# Contacts Between a Minibinder and PqqD

The target is the bacterial pyrroloquinoline quinone biosynthesis peptide chaperone PqqD.

Target sequence: MSTIENHARPRLVRGVRLRWDDLRKLHWLLIPEGALQLNSTAAAILALCNGERTLNAIAAELQKQYQGENVVEDVRHLLSRISKRGLLIVEGIEPEPLPPTEKSNFSSGADLN

Starting binder: LHFYFYFVSRRNIPLFYEAQAEFFRSKGIKHKPYEVLSEEPHRVLNKNSDEFQDFADEYIARQ

All structures and effects on binding described here are computed predictions, presumably reasonable but never measured.

## The N-terminus, first strand and first helix

The first round applies L1N/Y6I/V8W to the starting binder. Its L1 rests against target T41, Y66 and D74, while Y6 and V8 form backbone hydrogen bonds with target Q37 and A35. Introduce these mutations and what you get is a large decline in predicted binding. The variant has no dependable pose, so the cause is unclear. The start remains the incumbent, the best design so far and the basis for the next round.

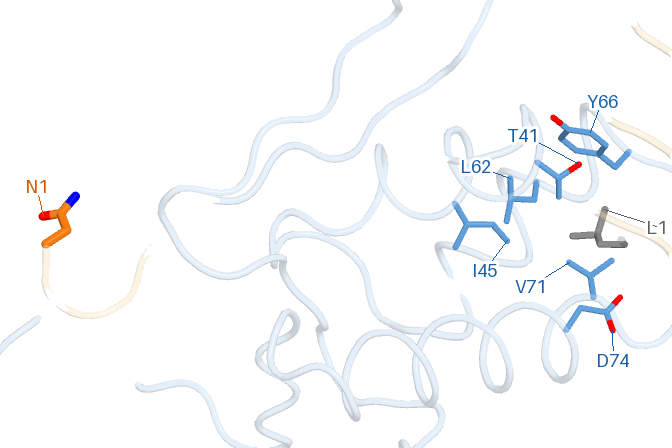
L1N laid onto the earlier pose near target T41, Y66 and D74, with the old side chain gray, the new one orange and target residues blue. In every panel, a dashed line is a polar contact in that particular model; the text counts only contacts that most of the models share.

Round two makes Y17F in the binder's first helix, where the tyrosine leans on target W28. The variant shows improved predicted binding and becomes the incumbent. F17 reaches target R24 and L26 as well as W28, although binder Q20 loses its hydrogen bond to target Q37. A ring without a hydroxyl probably suits this largely nonpolar patch better.

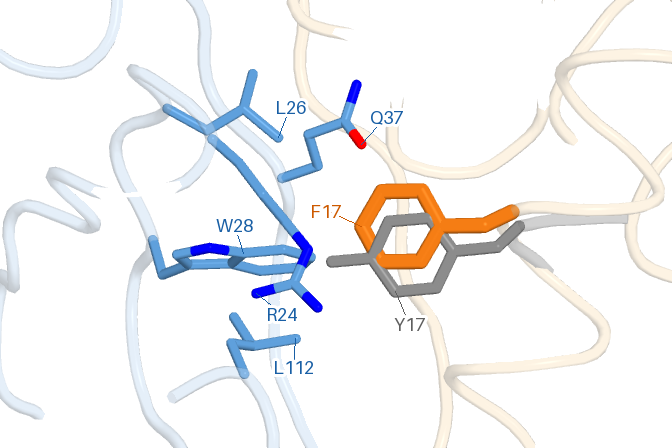
Y17F beside target R24, L26, W28 and Q37.

Y6M/V8L/F16I changes the strand residues paired with target Q37 and A35, along with a helix phenylalanine lying against Q37. With these mutations introduced, predicted affinity falls sharply, and the binder cannot be placed reliably. Aromatic and β-branched residues generally favor strands, so methionine and leucine may support the pairing less well, though F16I could also be responsible.

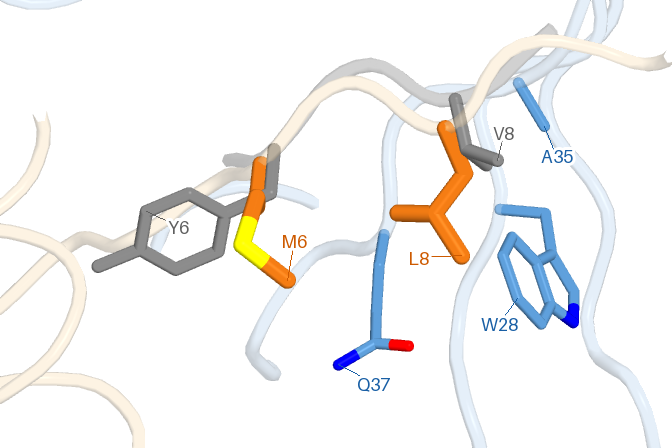
V8L and Y6M near target W28, A35 and Q37.

## Aromatic side chains and their neighbors

Next comes F5S/F7Y/Q53L. Binder F5 sits among target L36, L78, R81, I82 and R85, F7 meets target I31, E33, L36 and R85, and Q53 has no lasting contact. Relative to the incumbent, the set greatly weakens the modelled association. No trustworthy pose emerges, but serine could hardly fill the hydrophobic space occupied by F5, which makes it a plausible suspect.

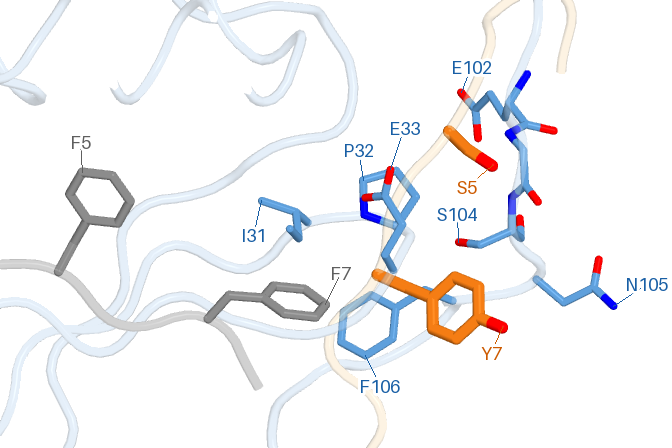
F7Y and F5S laid onto the earlier pose, with target residues including I31, P32 and E33.

In F3M/Y6L/S49D, binder F3 starts out against target T41, A42, H77 and L78, Y6 pairs with target Q37, and S49 has no steady partner. The predicted effect on binding is strongly unfavorable, and the binding geometry becomes uncertain. Exchanging rigid rings for more flexible chains may cost packing and strand stability, but the mutations cannot be judged separately.

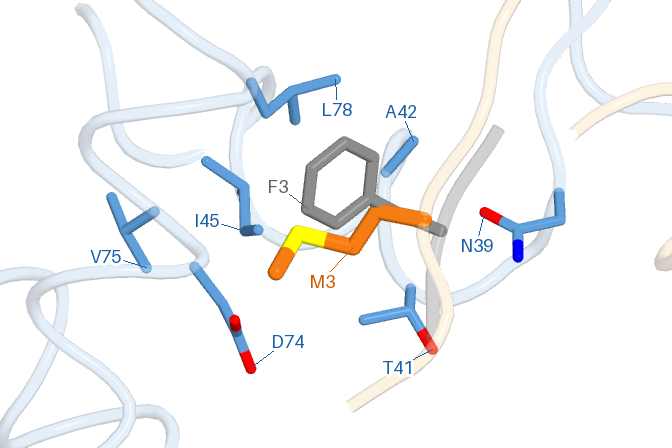
F3M among target T41, A42, I45, D74 and L78.

Round six tests F17R alone, replacing the ring that touches target R24, L26 and W28. Once arginine is in place, the binder is expected to bind far more loosely, with no well-defined pose. A positive charge probably fits poorly on a nonpolar patch beside target R24. At this position, the predicted order of phenylalanine, tyrosine and arginine follows decreasing hydrophobicity.

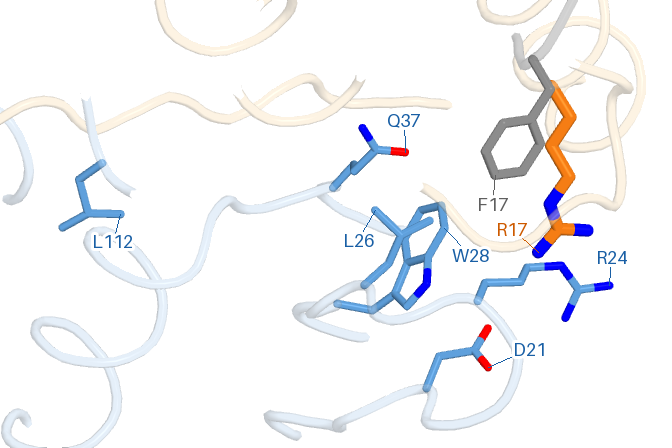
F17R near target D21, R24, L26 and W28.

## The edges of the interface

L1K/Y34Q/S49E alters widely spaced binder positions. L1 contacts target T41, Y66, V71 and D74, Y34 lies against target R24, and S49 lacks a stable contact. Introduce this set and the result is an improvement in predicted binding, so it is carried forward.

K1 only grazes target D74, and binder H2 loses its backbone bond to target T41. However, Q34 hydrogen-bonds to target R24, while E49 forms a hydrogen bond with target H77 and a salt bridge with R81. These polar contacts with basic side chains plausibly outweigh the lost packing.

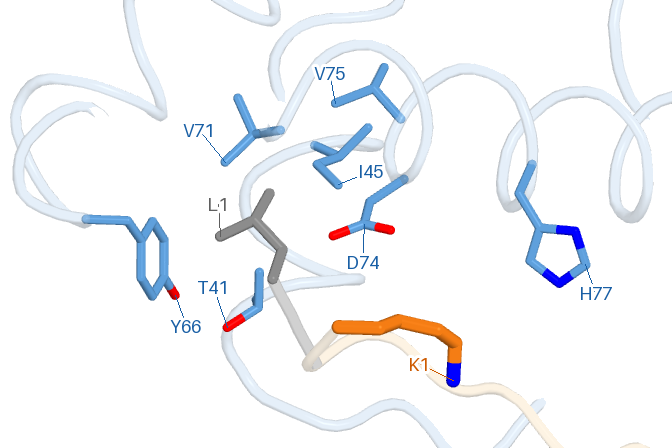
L1K beside target T41, Y66, V71 and D74.

Round eight makes K1N/F3P/H42I. Binder K1 and H42 merely brush target D74 and N39, respectively, whereas F3 nestles among target T41, A42, I45, D74, V75 and L78. The variant shows reduced predicted binding. P3 keeps most of the ring's neighbors but loses V75, N1 bonds through its backbone to target T41, and I42 finds no steady partner. Among other rearrangements, binder E49 loses its bond to target H77. Proline may fill the site less completely, though its effect is not isolated.

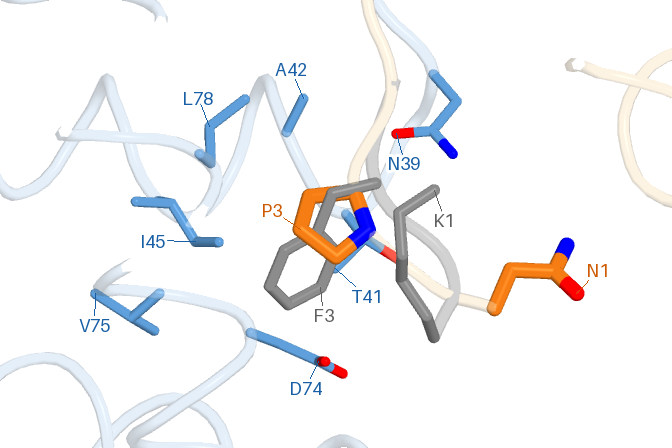
F3P and K1N with target T41, A42, I45, D74, V75 and L78.

## Along target residues 31 to 39

Y4F/F7Y/F16W exchanges aromatic residues for other aromatics. Binder Y4 lies along target Q37, L38 and N39, F7 covers target I31, E33, L36 and R85, and F16 touches target Q37. With these mutations introduced, computed affinity drops steeply. Y7 keeps the same neighbors and W16 hydrogen-bonds to Q37, but F4 retains only N39. Binder V36 and E49 also lose contact with target R24 and H77, respectively. These losses may contribute, but this round cannot assign them to one mutation.

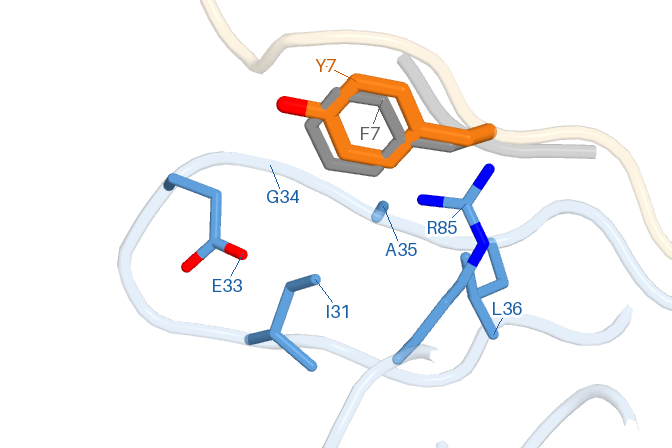
F7Y against target I31, E33, L36 and R85.

Y4N/S9T/Q53H again replaces the tyrosine alongside target Q37 to N39. Binder S9 only skims target E33 and G34, and Q53 has no regular partner. Relative to the incumbent, the combination severely weakens the predicted association and leaves the pose unresolved. Y4N is the likeliest cause, since that position has the most contact to lose.

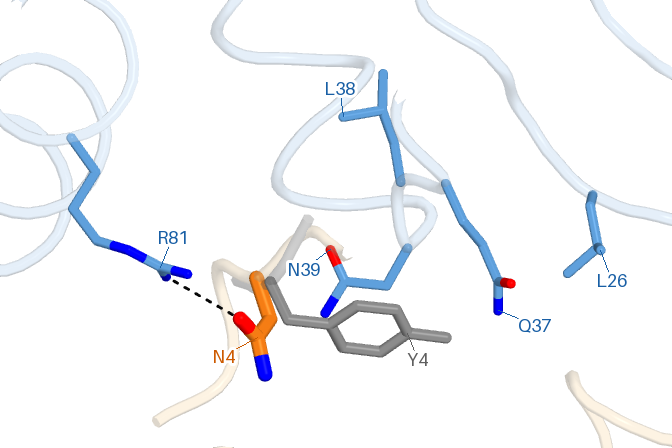
Y4N near target Q37, L38, N39 and R81.

Round eleven brings H2Q/F7I/F17Y. The backbone of binder H2 bonds to target N39, F7 occupies the patch around target I31 and L36, and F17 meets target R24, L26 and W28. For binding to PqqD, the prediction is strongly unfavorable, with no reliable complex to inspect. Restoring Y17 undoes an earlier gain and probably accounts for part of the decline.

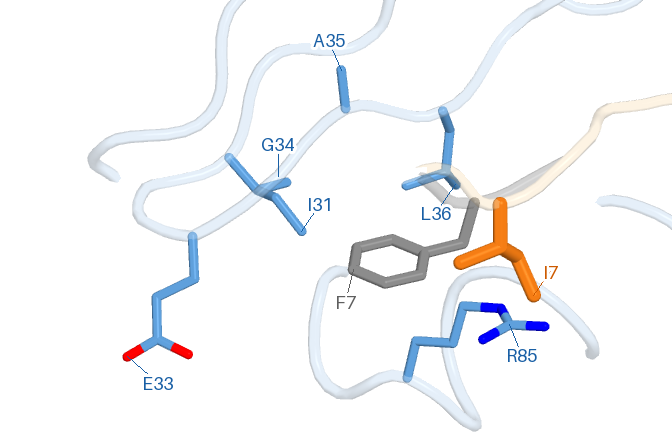
F7I beside target I31, E33, L36 and R85.

K1N/Y4R/Y6L changes the lysine near target D74, the tyrosine along target Q37 to N39, and the strand residue paired with Q37. Once these mutations are made, the binder is predicted to hold the target much more loosely, and its placement is uncertain. Arginine may be unwelcome near target R81, and an aliphatic residue at binder position 6 again accompanies a large loss.

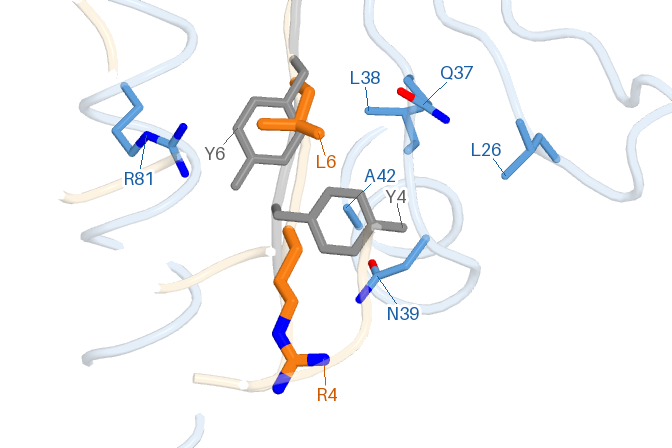
Y4R and Y6L with target Q37, L38, N39 and R81.

## Around target N39, H77 and R81

E49Q removes the charge from the binder glutamate that hydrogen-bonds to target H77 and forms a salt bridge with R81. Introduce it alone and what you get is a steep decline in predicted binding. Q49 still hydrogen-bonds to R81, but the salt bridge and the H77 bond disappear. Because glutamine and glutamate are similar in size, charge appears to matter in this incumbent.

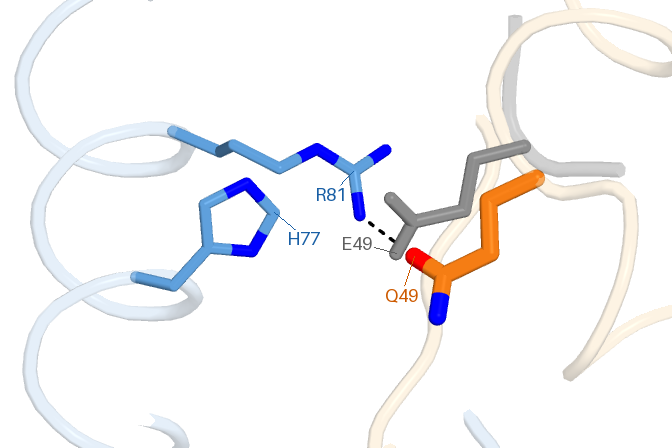
E49Q beside target H77 and R81.

Round fourteen isolates Y4F, removing just the hydroxyl from the ring beside target Q37, L38 and N39. The variant shows greatly reduced binding in the prediction. F4 keeps packing and backbone bonding with N39 but leaves Q37 and L38, while binder R10, V36 and E49 lose contacts with target I31, R24 and H77, respectively. This mutation could suffice to explain round nine. The hydroxyl may help seat the binder, although no hydrogen bond to it is evident.

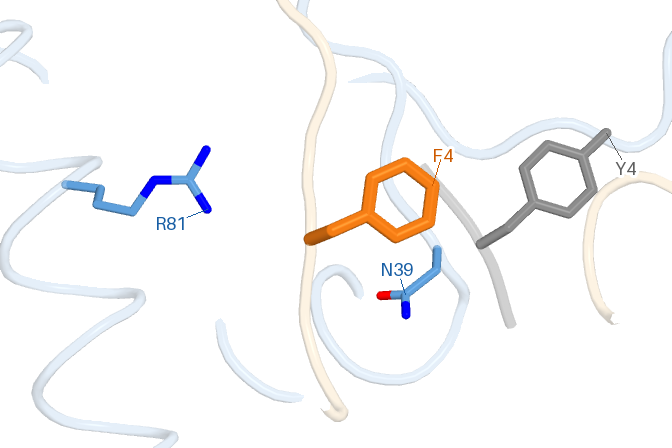
Y4F near target N39 and R81, with the old binder laid onto the new pose.

F3D/Y4W/V36Q replaces the ring lodged by target A42 and L78, its neighbor along target Q37 to N39, and a valine against target R24 and K25. With the set introduced, expected affinity falls a long way. The pose shifts: D3 forms a salt bridge with target R81, W4 takes over much of the former F3 site, and Q36 hydrogen-bonds to target D22. Binder F17 meanwhile leaves target L26. New polar contacts apparently do not compensate for the disturbed fit.

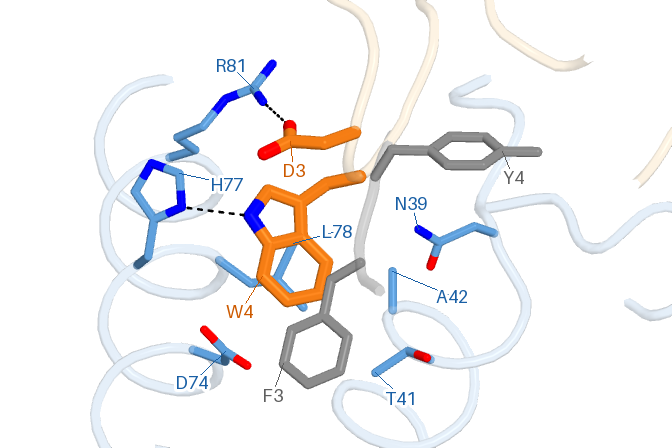
Y4W and F3D among target N39, T41, A42, H77, L78 and R81.

F3H/Y4E/R10D changes the same rings together with binder R10, which bonds to the backbone of target I31 and touches G34. Relative to the incumbent, the modelled association is far weaker, and no convincing pose remains. More polar side chains probably replace the rings poorly, and D10 could be repelled by nearby target E33.

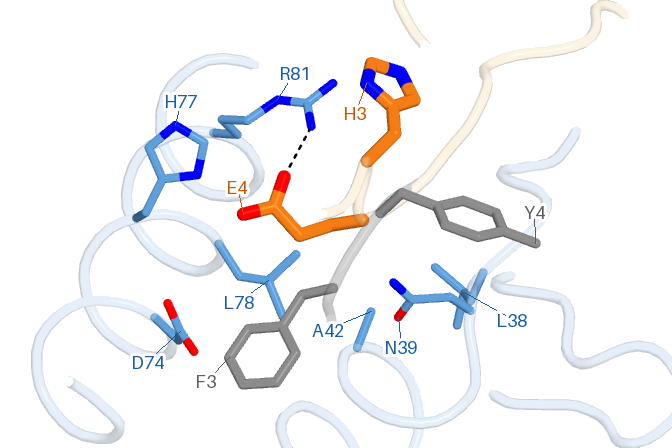
Y4E and F3H near target L38, N39, D74, L78 and R81.

## The N-terminal contact and the strand's side chains

Round seventeen combines K1L/Y6F/E49Q. Binder K1 scarcely reaches target D74, Y6 pairs with target Q37, and E49 engages target H77 and R81. The predicted effect on binding is favorable, and the variant becomes the incumbent.

L1 again packs against target T41, Y66 and D74 and bonds to D74 through its backbone, while binder H2 regains its bond to T41. F6 keeps the Q37 pairing, and Q49 hydrogen-bonds to R81. Since E49Q alone is very costly, K1L, Y6F or both must more than offset it, plausibly through the restored N-terminal packing.

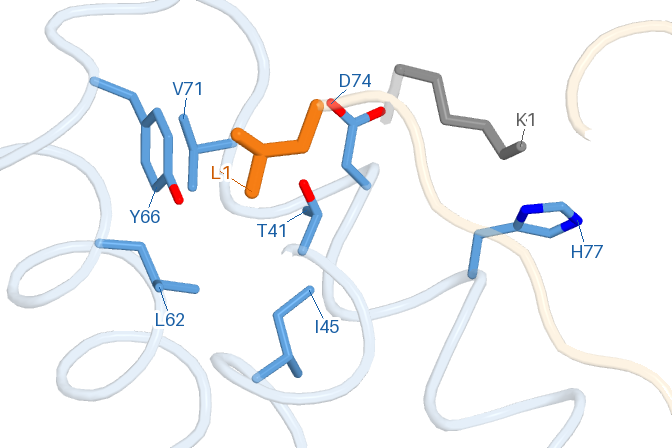
K1L among target T41, Y66, V71 and D74.

F7Q puts an amide in place of the ring against target I31, E33, L36 and R85. Once it is made, the binder is predicted to bind about as before, and the incumbent stays. Q7 still touches L36 and adds a hydrogen bond to R85, which may make up for the lost packing.

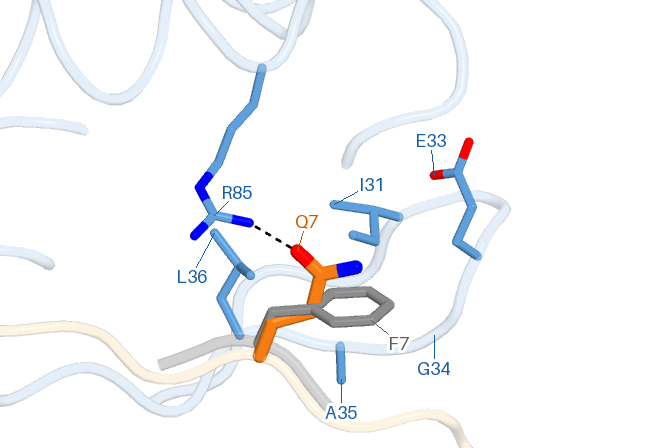
F7Q beside target I31, E33, L36 and R85.

## What PqqD wants from a binder

The best design comes from round seventeen. It differs from the start by Y6F/Y17F/Y34Q/S49Q and is predicted to bind far better, with a confidently modelled interface.

Final binder: LHFYFFFVSRRNIPLFFEAQAEFFRSKGIKHKPQEVLSEEPHRVLNKNQDEFQDFADEYIARQ

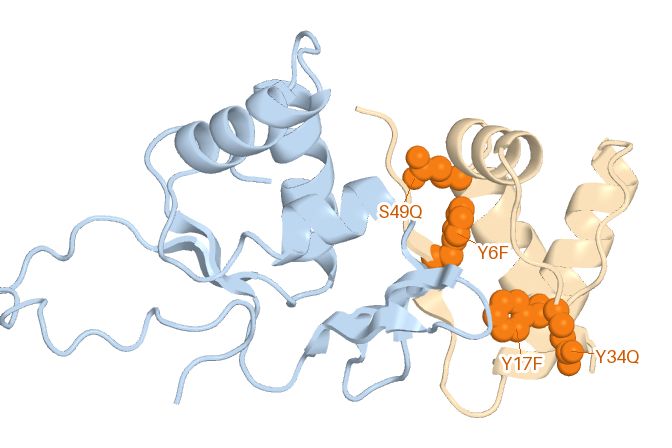
The final complex, with the target pale blue, the binder pale orange and side chains that differ from the start as orange spheres.

The predictions favor an extended segment in which binder positions 4, 6 and 8 pair with the backbone of target N39, Q37 and A35. Position 4 prefers tyrosine even to phenylalanine, for reasons the contacts do not fully explain. An aromatic residue at 6 and valine at 8 look safest, though replacements there appear only alongside other mutations.

Hydrophobic side chains carry much of the remaining interface: binder L1 by target Y66, binder F3 and F5 around target L78, and binder F17 on target L26 and W28. The evidence is most direct for F17. Binder position 7 accepts phenylalanine or glutamine. Position 49 offers a polar partner to target R81, with glutamate strongly preferred to glutamine in the K1/Y6 background and untested in the final one.

The predictions argue against arginine at binder position 17 and, less directly, against small or polar replacements at 3 and 5 and aliphatic residues at 6.